# A nanobody against a bacterial N-acetyltransferase domain

A tyrosine on one of the target's strands is the landmark of this site: the starting nanobody pairs with its backbone and leans on its side chain. The target is a bacterial N-acetyltransferase domain-containing protein, and the site spans both strand and helix. All structures and effects described here come from a computational model, and none has been checked by experiment.

Target sequence: MSPKTREAAEKGLPNALFTVTLYDKDRLIGMGRVIGDGGTVFQIVDIAVLKSYQGQGYGSLIMEHIMQYIKGVAVESTYVSLIADYPADKLYTKFGFIPTEPDSGGMYIKY

Starting nanobody: QVQLQESGGGLVQAGGSLRLSCAASGNIRKINSVGWYRQAPGKEREFVAAISKDNIRAYADSVKGRFTISRDNAKNTVYLQMNSLKPEDTAVYYCASALAEYWGQGTQVTVSS

Folding the sequences together gives this model.
């Protein structure tokens, strides 16, 4: 997960449609967010698990809750996307996500 | 197969607390995550909190810091401690598995101002 400035976080975080956080006792160990317009387009962002907790199924746990949220709000023609950093693409294919290549690709600008 | 039964709902003043219980029949250890969802009248069902078989707790941002989920394996029961309740917490609360494969019948929580 890329670091975010305080200014960007203050503008953006209140506008997430869904945020889930994971705790081991009181320690925050992971999170995931969904943004979008609530109907036609959703994007899954900020899937993160602390390094010492990786490889133990917690990314899947986050995705399970995100996909439950999506199932509760998705309608015909709803589009859900994400950018998968390799090798995390294997996590997302388990939940039915399909690469857009060769028909399209991801593009970005970072400020 | 697992059956889930909620209890503990009721009417409470804003700022108050309630503790919901979800008793499971069958082997709850076969379920990766058990938790709570809620649905207010005219609204979509939304995730509240869940606890995994490894005691990893998940929370929706709207309840983080106010609600605490826990599990008692000896009693085959999951609890949701709800503190600092607000009128917007008013809903039917359902105990469910992570992928909604097993649902309870729901328990009403009403928070008056």

Residues are numbered sequentially along each chain, not by an antibody scheme. The landmark is target Y23. Binder R57, Y59 and D61 form backbone hydrogen bonds with target Y23, T21 and T19, respectively. Binder I56 lies against target L22, D24, I29 and Y58. From the framework, binder F47 covers target F18, V20 and H65, while binder Y37 meets target Q68.

Each step alters the binder and is compared with the best design so far. Substitutions are carried forward only where stated.

## Step 1: S52->N, D54->G, N55->D, A100->G

In the CDR2 loop, binder S52, D54 and N55 graze target L61, Y58 and Y23, respectively, while A100 in CDR3 brushes target Q68. Replacing all four is predicted to weaken binding. The model cannot place this variant reliably, and no one substitution can be blamed.

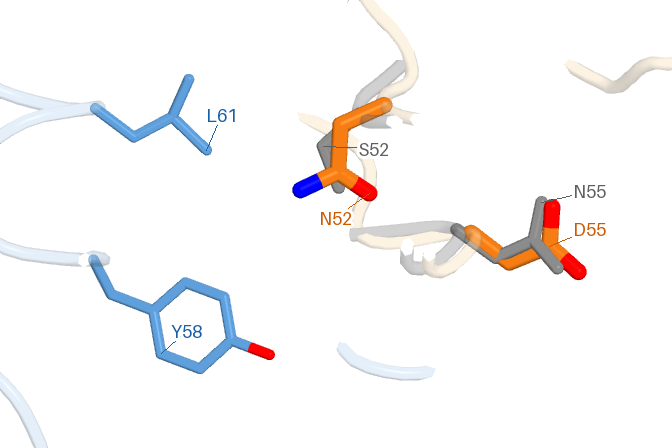
S52->N and N55->D near target Y58 and L61, with old side chains gray, new ones orange and target residues blue. These views use one predicted model apiece and draw its polar contacts as dashes; only those that persist from model to model count as bonds in the text.

## Step 2: N55->P, I56->T, A58->S, Y59->D

Binder I56 and Y59 make substantial contacts, around target I29 and Y23 respectively. N55 only grazes target Y23, and A58 lightly touches target V20 to L22 and H65. The result is a large predicted loss, with no trustworthy pose. Smaller, polar side chains may give up too much packing, and proline may distort the loop.

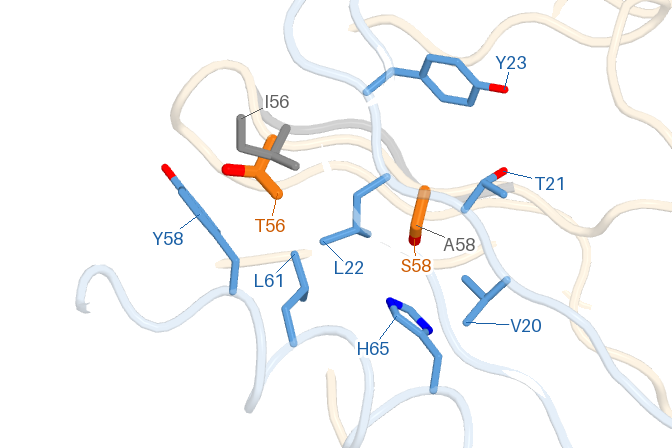
I56->T and A58->S with target V20 to Y23, Y58, L61 and H65.

## Step 3: D54->Y

Binder D54 sits at the edge of contact with target Y58. Tyrosine here is predicted to weaken binding sharply. The complex no longer settles into a clear arrangement, which suggests that even this lightly touching position cannot take a bulky ring.

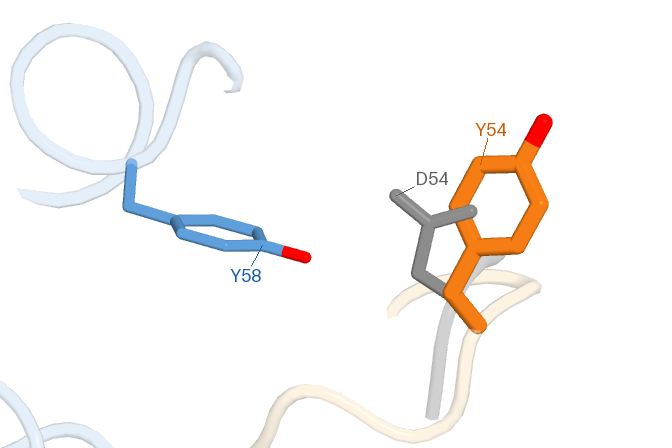
D54->Y beside target Y58.

## Step 4: A98->R

Binder A98, in CDR3, barely reaches target E64, H65 and Q68 on the helix. Arginine brings a predicted gain and is carried forward. It forms a salt bridge with target E64, and binder A58 now rests against target H65. The long, positive side chain probably helps by reaching a carboxylate that alanine cannot pair with.

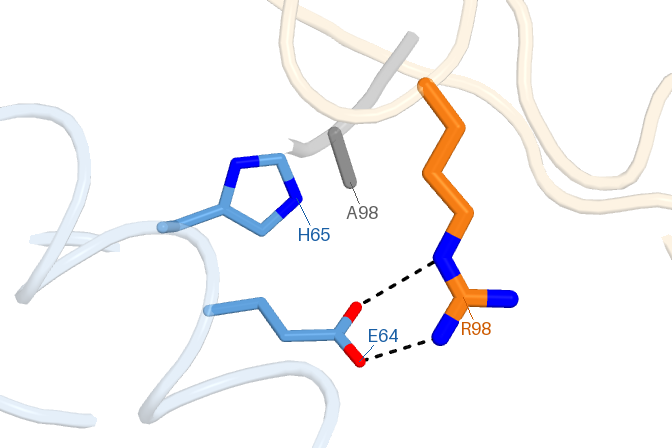
A98->R with target E64 and H65.

## Step 5: L99->F

Next along CDR3, binder L99 skims target E64 and Q68. Phenylalanine leaves predicted binding about the same. The ring touches the same residues just as lightly, so its extra size seems to add little here.

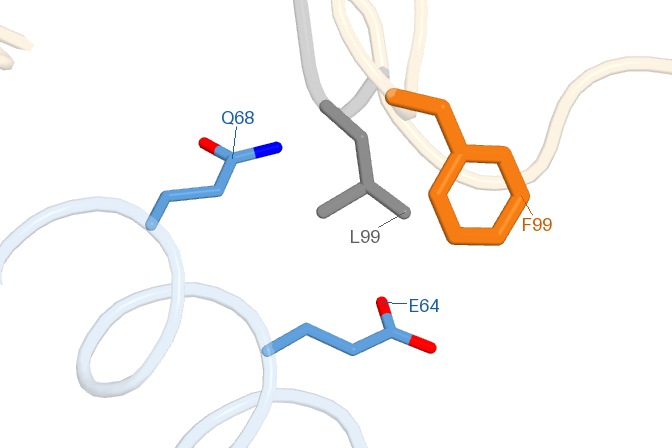
L99->F with target E64 and Q68.

## Step 6: L99->E

The same binder leucine, lightly touching target E64 and Q68, now becomes an acid. This is predicted to weaken binding. Glutamate keeps no lasting contact, and binder A58 loses its packing on target H65. Repulsion from target E64 is a likely cause.

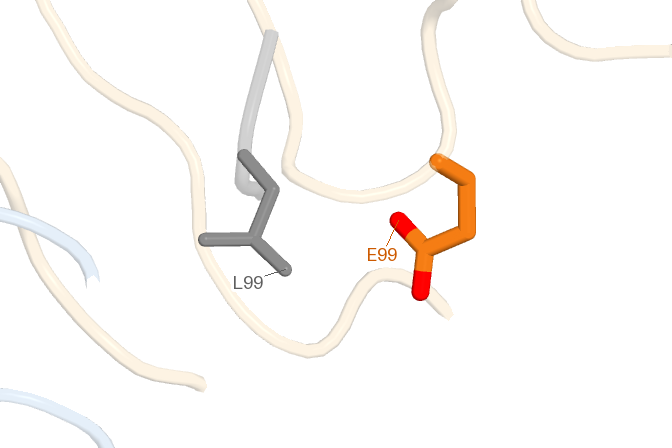
A close-up of the binder's L99->E substitution.

## Step 7: A50->G, I56->N, L99->I, A100->D

Binder I56 nestles among target L22, D24, I29 and Y58. A50 grazes target H65, and L99 and A100 lie at the fringe of target Q68. A large predicted loss follows, and the binder's placement becomes uncertain. Putting a polar amide into the largely hydrophobic surroundings of position 56 is one plausible cause among several.

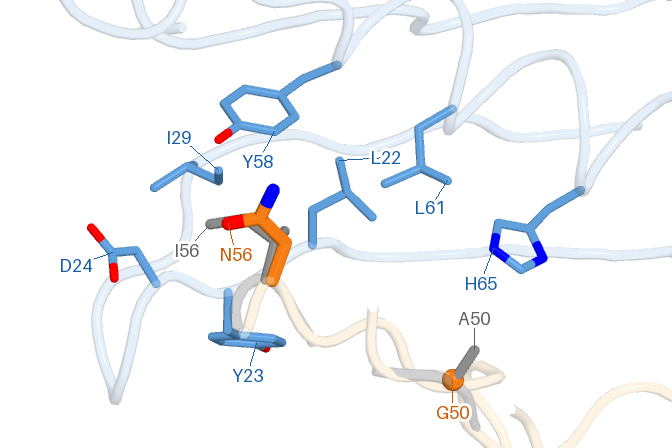
I56->N and A50->G with target L22, D24, I29, Y58 and H65.

## Step 8: I56->L, R98->K, L99->Y, A100->V

These substitutions affect binder I56 in its patch around target I29, R98 in its salt bridge with target E64, and L99 and A100 near target Q68. Together they are predicted to weaken binding greatly. No dependable pose remains to explain why. Leucine keeps the hydrophobicity and lysine the charge, so shape may matter, but neither is tested alone.

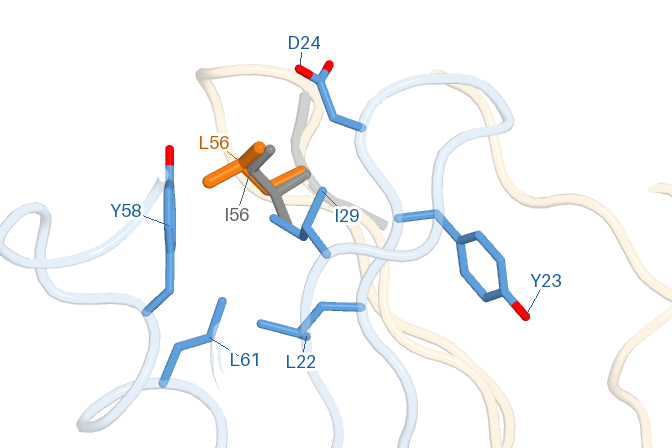
I56->L among target L22, D24, I29 and Y58.

## Step 9: D54->N, L99->N

In the best design so far, binder D54 hydrogen-bonds to target Y58, and L99 skims target E64 and Q68. The two asparagines give a large predicted loss. N54 loses the hydrogen bond, N99 only grazes target Q68, and binder A58 no longer packs against target H65, although binder Y59 adds a backbone-mediated bond to target T21. A neutral amide may be a poorer partner for the tyrosine hydroxyl than a carboxylate, but position 99 could share the blame.

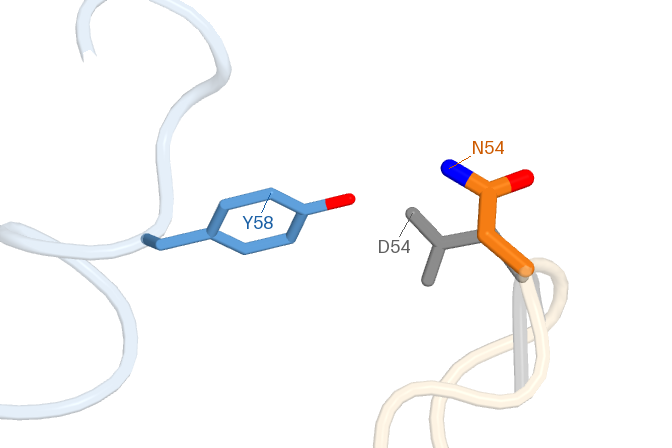
D54->N beside target Y58.

## Step 10: Y59->E

Binder Y59 pairs its backbone with target T21 and lays its ring on target Y23. With glutamate, predicted binding is essentially unchanged. Both contacts survive, and binder R57 gains packing on target Y23 and a hydrogen bond to the backbone of target K25. Glutamate's methylene groups, helped by that arginine, may stand in for the ring.

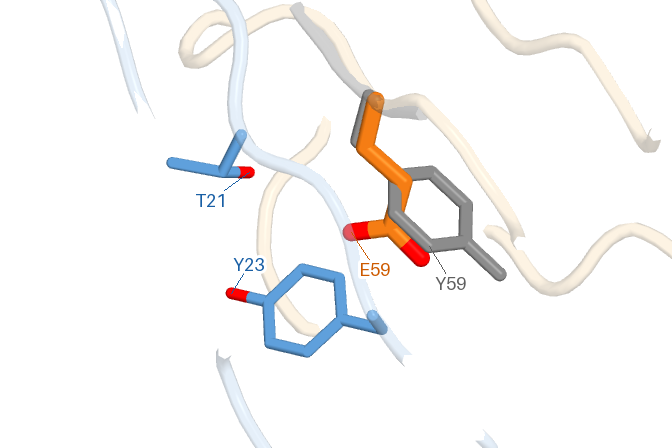
Y59->E with target T21 and Y23.

## Step 11: D54->F

Binder D54, the hydrogen-bond partner of target Y58, becomes phenylalanine. The predicted loss is large, and the model finds no convincing pose. As with tyrosine, a ring seems a poor substitute for the small carboxylate.

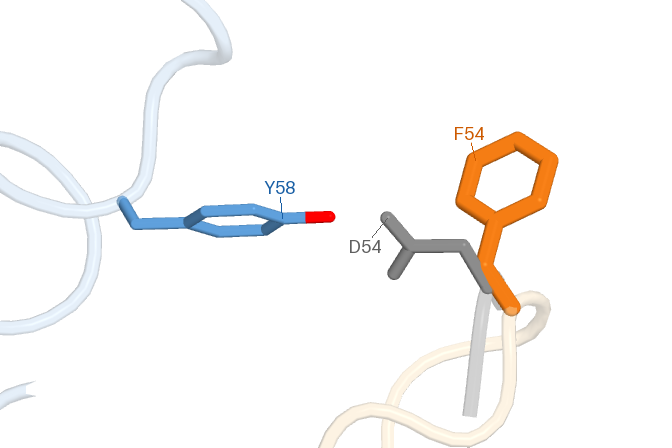
D54->F beside target Y58.

## Step 12: D54->I, Y59->F

Binder D54 bonds to target Y58, while binder Y59 contacts target T21 and Y23. Changing both is predicted to weaken binding severely and leaves the pose unresolved. Position 54 is the likelier culprit, since isoleucine cannot make the side-chain hydrogen bond, whereas position 59 loses only a hydroxyl.

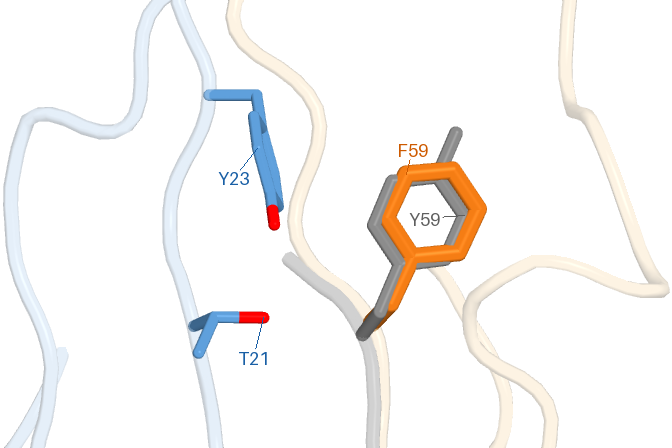
Y59->F with target T21 and Y23.

## Step 13: N32->R, R57->L, L99->F

Binder N32, in CDR1, has no regular target contact. R57 pairs with the backbone of target Y23, and L99 skims target E64 and Q68. The combination makes little difference to predicted binding. R32 finds no partner, and L57 keeps the backbone bond, which needs no particular side chain. F99 now lies against target E64, H65 and Q68, but that extra contact yields no net benefit.

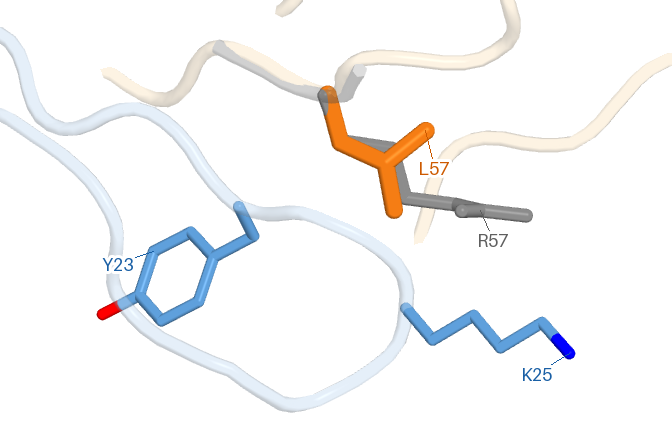
R57->L with target Y23 and K25.

## Step 14: A58->T, Y59->D, L99->D

Binder A58 rests on target H65, Y59 holds target T21 and Y23, and L99 lies near target E64 and Q68. This set gives a predicted loss. T58 keeps its packing and bonds to the backbone of target T21, and binder I56, R57 and K64 also gain contacts. However, D59 loses its backbone pairing and its contact with target Y23, binder D61 lets go of target T19, and D99 touches nothing consistently. Frayed strand pairing and an acid near target E64 may outweigh the additions.

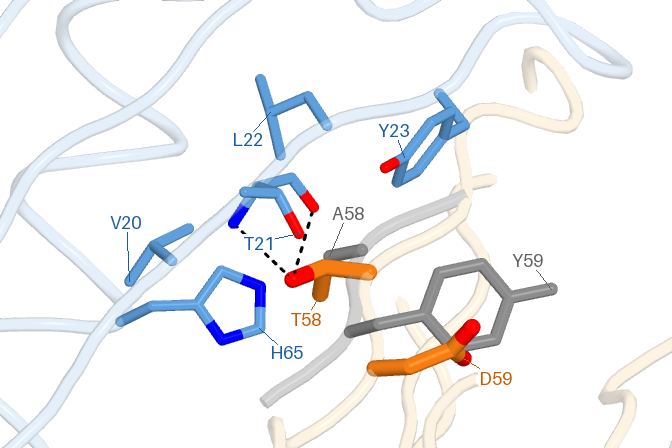
A58->T and Y59->D with target V20 to Y23 and H65.

## Step 15: N55->F, I56->F, R57->H

Binder N55 grazes target Y23, I56 occupies the patch around target I29, and R57 pairs with the backbone of target Y23. Three consecutive rings are predicted to weaken binding markedly. They may crowd CDR2 against the target, though without a reliable pose this is conjecture.

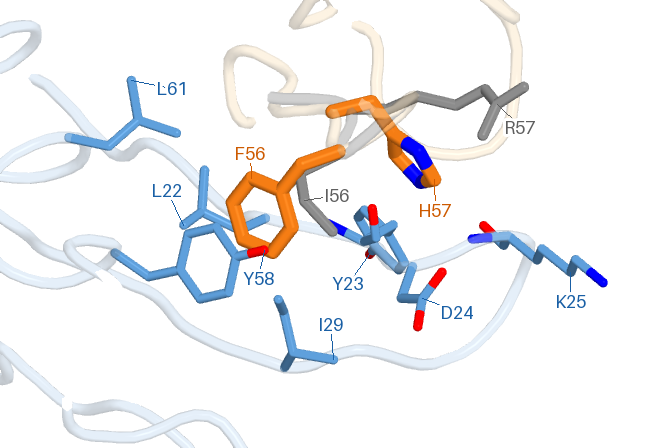
I56->F and R57->H with target L22 to K25, I29 and Y58.

## Step 16: R57->L, L99->F, A100->G

Binder R57 makes its backbone bond to target Y23, while L99 and A100 brush target Q68, with L99 also near target E64. These substitutions are predicted to strengthen binding, and all three are kept. L57 preserves the bond, F99 settles against target E64, and G100 has no steady contact. Compared with step 13, this design has G100 and lacks R32. Glycine may let CDR3 sit more comfortably, but the contacts do not establish that.

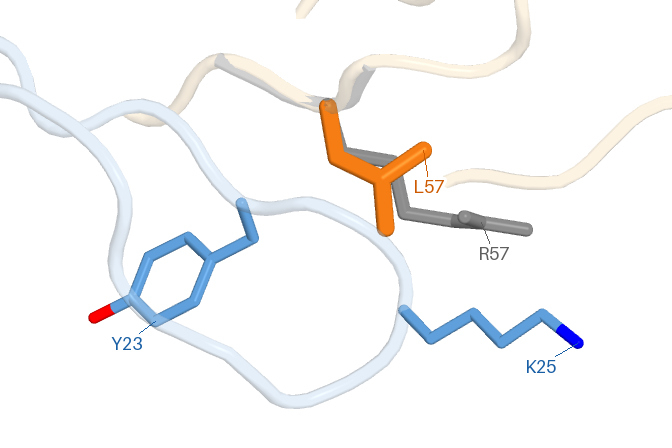
R57->L alongside target Y23 and K25.

## Step 17: I56->F, L57->Q, Y59->S, F99->Y

Binder I56 fills its patch by target I29, L57 and Y59 pair with the target strand, and F99 leans on target E64. Replacing them produces a large predicted loss, with no well-defined complex. Phenylalanine may be too big at position 56 and serine too short at 59, but their effects cannot be separated.

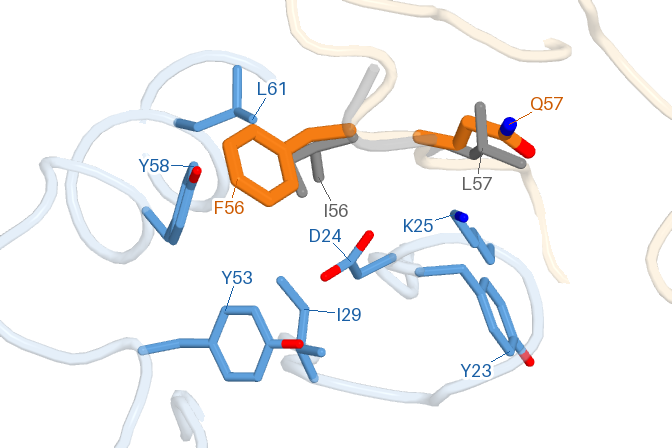
I56->F and L57->Q with target Y23 to K25, I29 and Y58.

## Step 18: N55->G, R98->N

Binder N55 grazes target Y23, and R98 forms the salt bridge with target E64. The pair gives a predicted gain and is carried forward. G55 still touches only lightly, and N98 gives up the salt bridge, but binder I56 and F99 both gain packing on target L61. The loops may now close better around that leucine. Arginine improved on alanine earlier, yet it is dispensable in this setting.

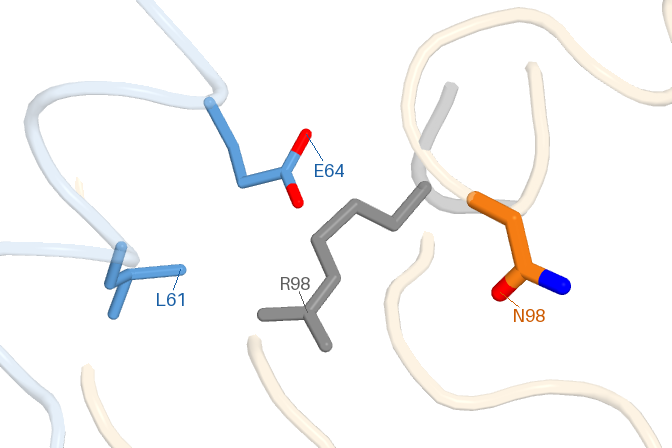
R98->N with target L61 and E64.

## Step 19: K30->S, N32->R, S33->I, S52->T

Binder K30, N32 and S33 in CDR1, and S52 in CDR2, have no steady target contacts at this point. Changing all four is predicted to strengthen binding, and they are kept. R32 forms a salt bridge with target E64, T52 packs against target L61, I33 grazes target L61 and H65, and S30 stays clear. Binder Y37 and F99 gain hydrogen bonds to target Q68, which F99 also packs against. In exchange, binder I56 loses packing on target L22 and L61, and binder A58 on target H65.

R32 found no partner in step 13, so the removal of R98 may have freed target E64 for it. No substitution here can take sole credit.

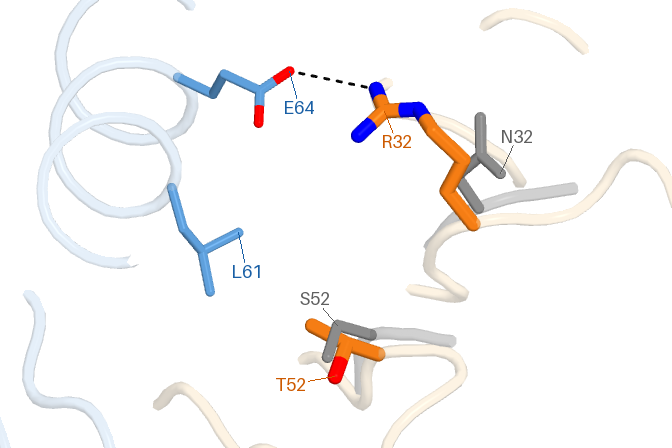
S52->T and N32->R with target L61 and E64.

## The resulting design

The best design overall comes from step 19. It is predicted to bind much more strongly than the start, and its modelled interface is confident.

Final nanobody: QVQLQESGGGLVQAGGSLRLSCAASGNIRSIRIVGWYRQAPGKEREFVAAITKDGILAYADSVKGRFTISRDNAKNTVYLQMNSLKPEDTAVYYCASNFGEYWGQGTQVTVSS

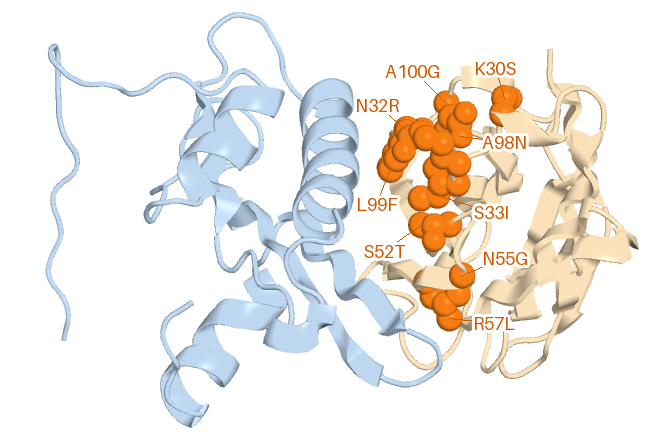
The whole final complex, with the target pale blue, the binder pale orange and side chains that differ from the start as orange spheres.

## What this target wants from a binder

Along the strand, the predictions favor backbone pairing of binder positions 57, 59 and 61 with target Y23, T21 and T19. Position 57 accepts arginine or leucine. Position 59 accepts tyrosine or glutamate, both long enough to lie on target Y23, which binder K64 also covers.

Nearby, they favor aspartate at binder position 54, bonded to target Y58, and isoleucine at 56, against target D24, I29 and Y58. Every variant altering either loses predicted binding, although position 56 is never changed alone.

On the helix, the favored design offers an arginine to target E64, from binder position 32 in the end and from 98 earlier. Binder T52 covers target L61, F47 covers target F18 and H65, and F99 spans target E64, H65 and Q68, with Y37 also bonding to that glutamine. Glycines at binder positions 55 and 100 accompany predicted gains, though only alongside other substitutions.

The predictions argue against rings at binder position 54, acids at 99, and replacements at 56 or short side chains at 59, the last two judged only from combined changes.